# Shaping a nanobody against an Hpt domain protein

The target, an Hpt domain-containing protein from Corallincola: MNTSCLSEETLEKLLADTGIALWPQLRTCFIDEAQSRVEALSNCSNDRQLLLRESHTLCTSGATFGAIVLSECAGRIEGLALAGSPEEINELIAQLERLWQQTQSELLAYQPKEP

The starting nanobody: QVQLVESGGGLVQAGDSLRLSCAASGRTFRKPLMAWFRQAPGKEREFVAAIIWKYGDTYYADSVRGRFTISKDNAKNTVNLRMNSLKSEDTAIYYCAAFVLELDPDGYPSPWKFYWGQGTQVTVSS

Computed backbone of the complex, before any changes:
């Protein structure tokens, strides 16, 4: 049974324009950028504007790469960034860190199918 | 919005070398990946070479490995493709491509977008 963090439909659409040959490079770039966003979110609990920008970036980038579960979590952080309780935000950041590990593993294992 | 402009194409003979350039302009936040693709008449567009901007790591299609070299110029915000030992099979329109994080009108980084240049023709005669 599939409990995937990824949307294969979204990944197929992303790769339709470029073909699958570029996937290893695209994956590397997304993983590097997403790791930076997750690290920034883990370290910015006192800066609500930075929290907003970093969570927004991860939410939209995750959606582009089919990381739908990660994107939804980032979107919840984005929604609380300016006025949410610090405790609730920190719980979501801890969840985001766990989801990022799962998402990264699935991205590394994903093998696109040739049309 | 990002614009990519290719230059350097032309008509050459088999065995010649040619250098393509691609200039990127616009409001970029980051440019994680730039690449060259090509499309020969009657064929689908195919990957040629890519560079990961931050580290300079390069990647090549098997058909061009050892003959083509992708490189970047940070100061000019360009990517180049040096094509050596050209063959008639290399005849194609060559497209620059970039996978970019840019600033949206509100000042936030927008989602990743893939941009294509208009292409430059390379013709290799026998």

The site lies on the target's helices. A hydrophobic patch, including target L22, L26, C29 and F65, is accompanied by acidic residues (target D17, D32, E33) and a polar stretch (target H56, T57, T60). Every structure and outcome here comes from computation, and none from an experiment.

Numbering is sequential along each chain, with no antibody scheme applied. Residues belong to the binder unless marked as the target's. Each mutant is made from, and compared with, the best design so far, called the baseline.

## The CDR3 edge and the hydrophobic patch

Problem: What does D104N+Y108A, in CDR3, do to the starting design?

Solution: Predicted affinity is lower, so the baseline stays. Y108 rests against target L52, R53 and H56, whereas alanine makes no lasting contact. Position 104 has no steady partner in either form, which makes the missing ring the likelier cause.

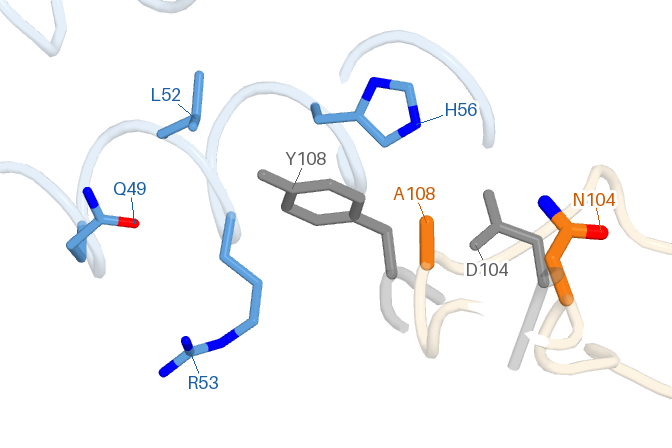
Y108A+D104N near target Q49, L52, R53 and H56, with old side chains gray, new ones orange and target residues blue. The close-ups each come from a single predicted structure, whose polar contacts are dashed; the text goes by what most predictions agree on, which may be fewer bonds.

Problem: How does R30Q+L33F+Y59F, spanning CDR1 and CDR2, fare?

Solution: By the model, it is far less likely to bind and is dropped. In the baseline, R30 forms a salt bridge with target E33, L33 nestles among target L22, Q25, L26 and C29, and Y59 meets target Q25. The mutant cannot be placed reliably, so lost charge pairing and crowding by phenylalanine are only possible explanations.

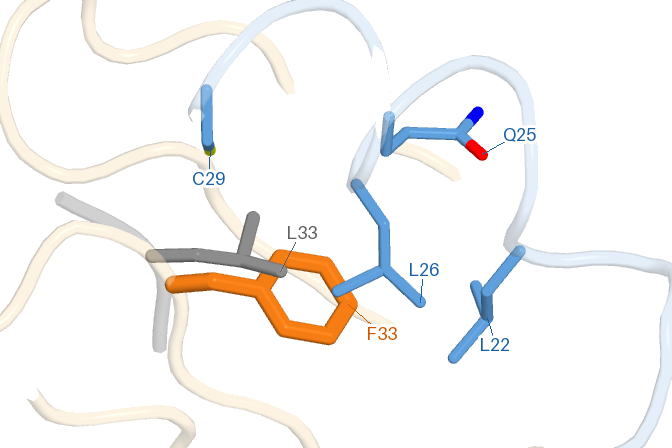
L33F beside target L22, Q25, L26 and C29.

Problem: What follows from L33I in CDR1 with Y108E+S110R in CDR3?

Solution: Predicted affinity is much lower, and the baseline holds. No dependable binding arrangement emerges. Isoleucine branches closer to the backbone than leucine and may fit the patch poorly, but the mutant also loses the Y108 ring and introduces two charges.

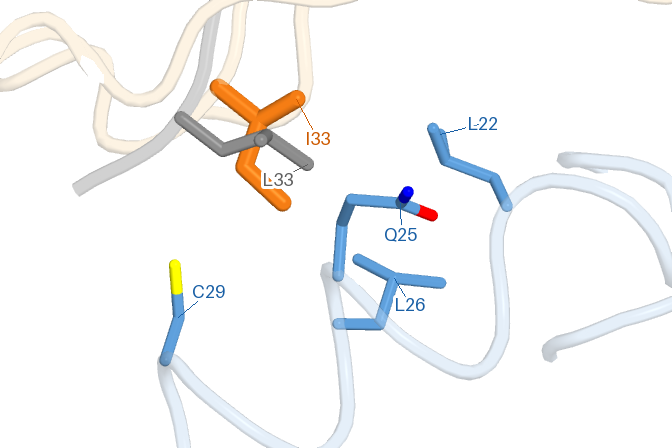
L33I with target L22, Q25, L26 and C29.

Problem: How does L33N in CDR1 combine with F99L in CDR3?

Solution: Binding is far less likely in the model, so neither is kept. F99 ordinarily lies against target L14, L26 and F65. Shrinking it while making position 33 polar plausibly weakens the hydrophobic center, though the mutant's structure is too uncertain to show this.

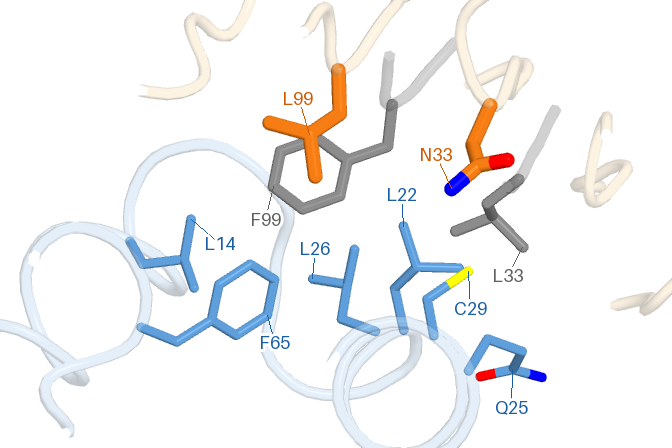
L33N+F99L among target L14, L22, L26, C29 and F65.

Problem: What happens with F99L+P109G, both in CDR3?

Solution: Predicted affinity is essentially unchanged, and the baseline remains. L99 keeps target L26 but loses target L14 and F65. At 109, packing against target T57 gives way to a backbone hydrogen bond with it. A loss and a gain may be cancelling.

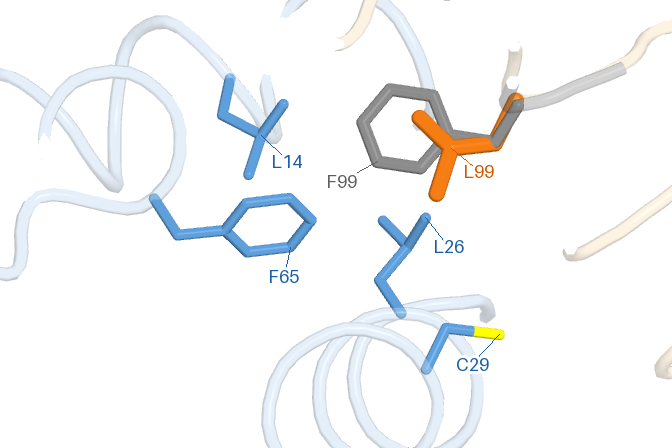
F99L near target L14, L26, C29 and F65.

Problem: What is the effect of R30L+L33E+A50P, across CDR1 and CDR2?

Solution: Predicted affinity falls sharply, and the mutant is discarded. There is no trustworthy structure to inspect, but chemistry suggests several causes. Leucine cannot form the salt bridge to target E33, glutamate brings charge to the hydrophobic patch, and proline may distort the strand where A50 grazes target L22.

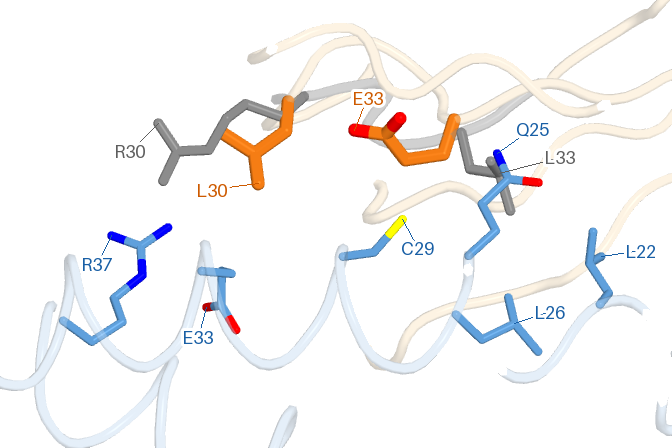
R30L+L33E with target L22, L26, C29, E33 and R37.

## CDR2 and the acidic rim

Problem: Where does Y55R+D57E, in CDR2, leave the design?

Solution: Predicted affinity is higher, and this becomes the baseline. Y55 only brushes target D32, whereas R55 forms a salt bridge with it and leans on target T28. Position 57 has no steady contact before or after, so the new charge pair is the likelier contributor.

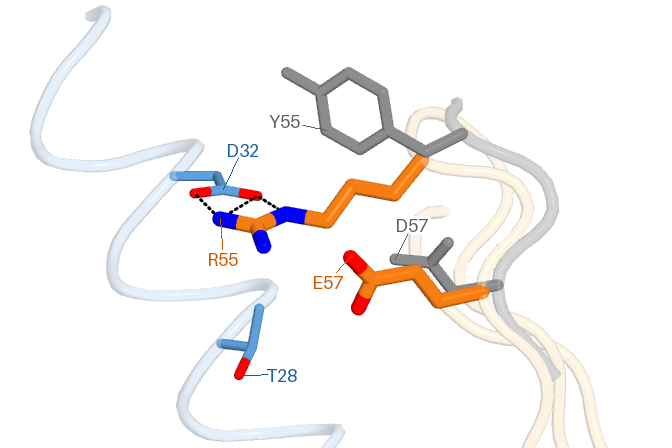
Y55R+D57E with target T28 and D32.

## CDR1 and CDR3 across the helices

Problem: How does the baseline respond to L33D+Y108F, in CDR1 and CDR3?

Solution: The mutant is far less likely to bind, by the model, and is set aside. Its placement is unreliable. Y108F removes just a hydroxyl from the ring beside target H56, while L33D puts a short acid where leucine meets the hydrophobic patch. Suspicion falls on the latter, although neither is tested alone.

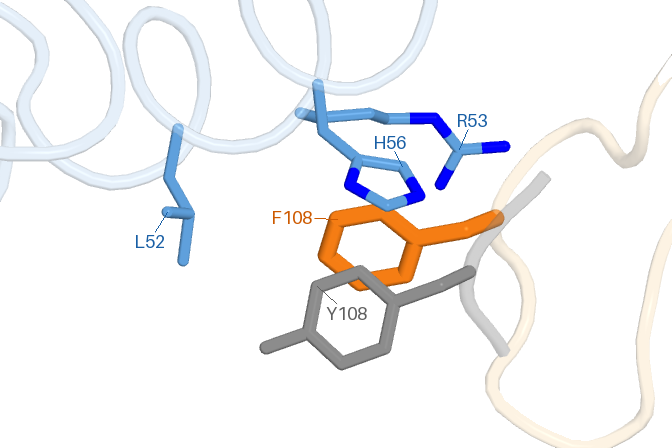
Y108F beside target L52, R53 and H56.

Problem: What do the CDR3 neighbors P109G+S110Y do together?

Solution: They raise predicted affinity, and both carry forward. Where proline packs against target T57, the glycine backbone hydrogen-bonds to target H56, T57 and T60. Glycine offers flexibility and an amide hydrogen that proline lacks, which may suit this polar stretch. Y110, like serine, hardly reaches target T60, though an indirect contribution remains possible.

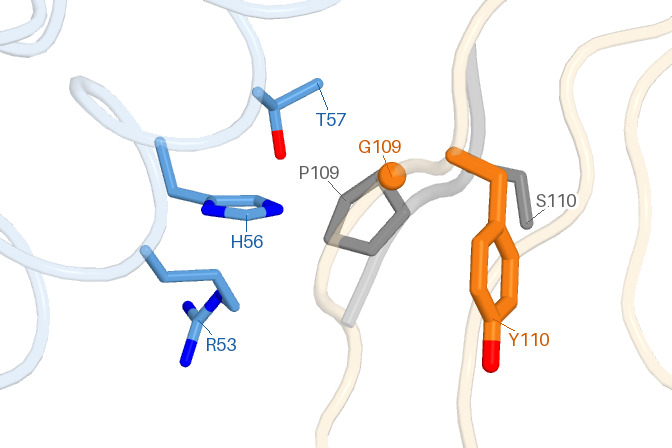
P109G+S110Y near target R53, H56 and T57.

Problem: What comes of R30K in CDR1 with L101I+D106L in CDR3?

Solution: Binding is more likely in the model, and all three enter the baseline. I101 settles against target E33, which leucine only skims. K30 retains both the salt bridge to target E33 and the nearby like charge of target R37. Position 106 remains marginal to target R53. Closer packing at 101 may help, but the contributions cannot be separated.

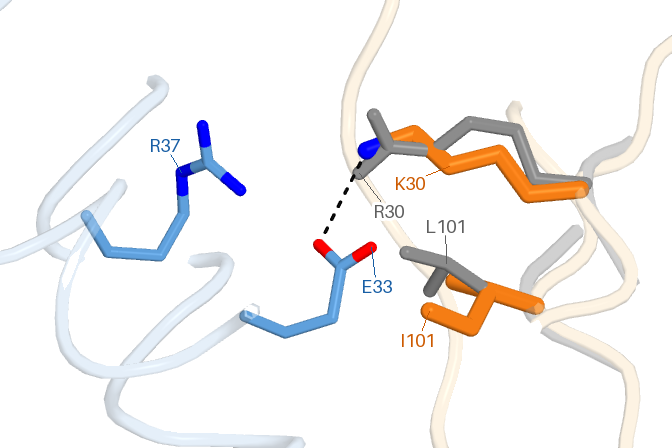
R30K+L101I beside target E33 and R37.

Problem: How does K30R+F99L, in CDR1 and CDR3, compare?

Solution: Its predicted affinity is lower, so the baseline stands. Arginine preserves the salt bridge to target E33. F99 now packs against target T18 and L26, whereas L99 only grazes target L26, C29 and F65. Looser packing is a plausible cause, though K30R may share responsibility.

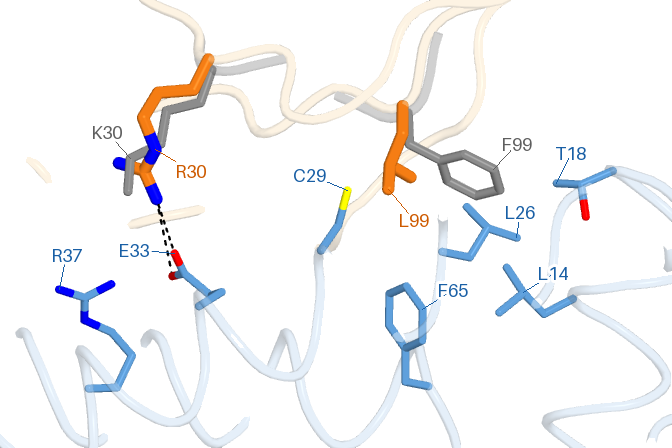
K30R+F99L with target T18, L26, C29, E33, R37 and F65.

Problem: What about P32A+F99L, in the same two loops?

Solution: The predicted loss of affinity is large, and neither is retained. A32 still touches target C29, as proline does, and L99 keeps target L26 while losing target T18. L33 and W112 both lose their packing on target L26. Proline may help hold CDR1 in shape, but the contacts do not fully explain the size of the drop.

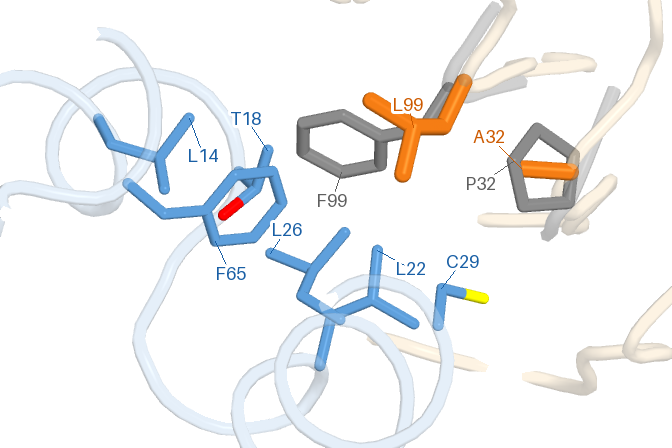
P32A+F99L among target T18, L22, L26, C29 and F65.

Problem: What results from K54H in CDR2 with W112V in CDR3?

Solution: The model makes binding far less likely, leaving the baseline in place. W112 spans target L26, C29, F30, E33, S61 and F65, while valine reaches only target T64. H54 gains packing and a hydrogen bond with target D32, where lysine merely brushes target S36. That gain apparently cannot offset losing the broad indole ring.

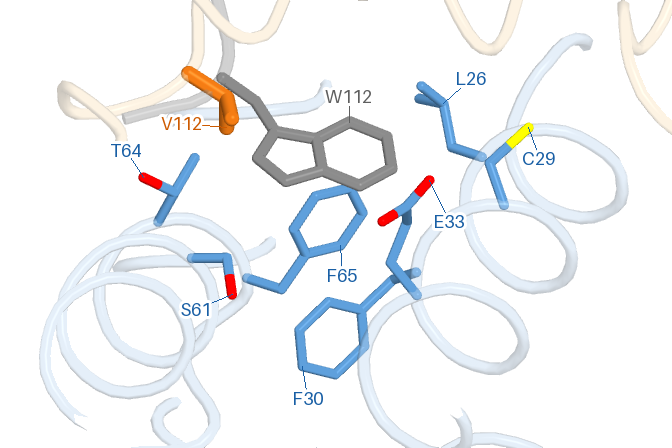
W112V with target L26, C29, F30, E33, S61, T64 and F65.

## The rim and the adjoining patch

Problem: Which way does K30R+L106S, in CDR1 and CDR3, move the design?

Solution: Predicted affinity goes down, and the baseline is kept. Either residue at 30 pairs with target E33, and either at 106 scarcely meets target R53. W112 loses packing on target L26 but gains hydrogen bonds to target S61 and T64. These contacts offer no clear explanation.

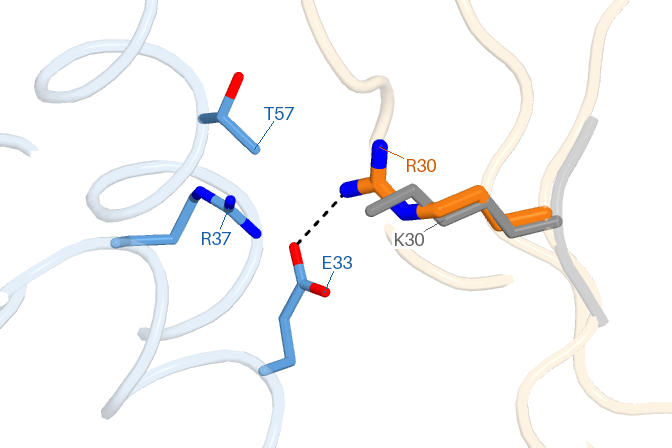
K30R with target E33, R37 and T57.

Problem: How does Y59N+F99Q, in CDR2 and CDR3, turn out?

Solution: It is less likely to bind, by the model, and is not adopted. N59 keeps the contact with target Q25, while Q99 holds target L26 but loses target T18. Exchanging two aromatic rings for polar amides probably buries less hydrophobic surface.

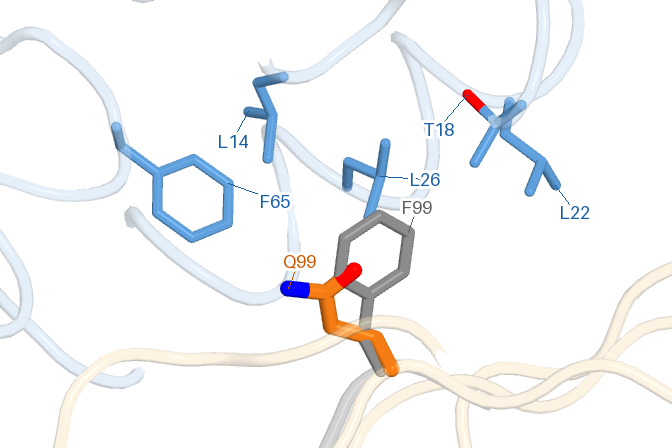
F99Q among target L14, T18, L22, L26 and F65.

Problem: What does R55Y+Y59F do in CDR2?

Solution: It lowers predicted affinity, so the baseline is unchanged. Y55 packs against target D32 and hydrogen-bonds to it, but the salt bridge and the contact with target T28 are gone. F59 still meets target Q25. Together with Y55R+D57E, this suggests a preference for positive charge at 55.

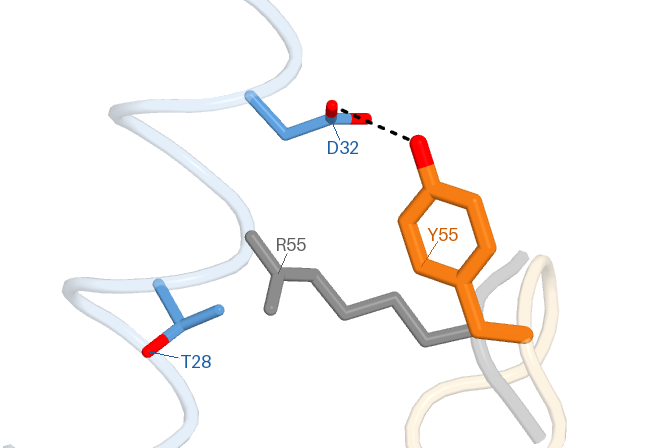
R55Y beside target T28 and D32.

## The whole interface

The best design carries R30K+Y55R+D57E+L101I+D106L+P109G+S110Y. Its predicted affinity is far higher than that of the starting nanobody, and its interface is modelled with confidence.

Its sequence: QVQLVESGGGLVQAGDSLRLSCAASGRTFKKPLMAWFRQAPGKEREFVAAIIWKRGETYYADSVRGRFTISKDNAKNTVNLRMNSLKSEDTAIYYCAAFVIELDPLGYGYPWKFYWGQGTQVTVSS

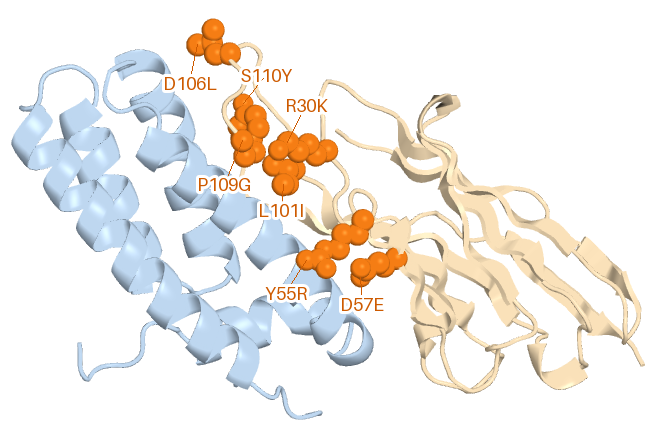
The final complex, with the target pale blue, the binder pale orange and side chains that differ from the start as orange spheres.

The predictions favor a closely fitted hydrophobic center: leucine at 33 against target L22, L26 and C29, phenylalanine at 99 against target T18 and L26, and tryptophan at 112 reaching target F30 and F65. P32 adds packing on target C29, and framework F37 and F47 help cover target L22.

Around that center, they favor lysine at 30 and arginine at 55, opposite target E33 and D32 respectively, with isoleucine at 101 also against target E33. Along the polar stretch, they favor tyrosine at 108 on target H56 and glycine at 109, whose backbone bonds to target T57 and T60. Because the mutations come in groups, each individual preference is an inference.

The main changes to avoid are replacing L33, even with another hydrophobic residue, and shrinking W112, since every such mutant has much lower predicted affinity. Removing the ring at 99 or 108, or the positive charge at 55, never accompanies a predicted gain.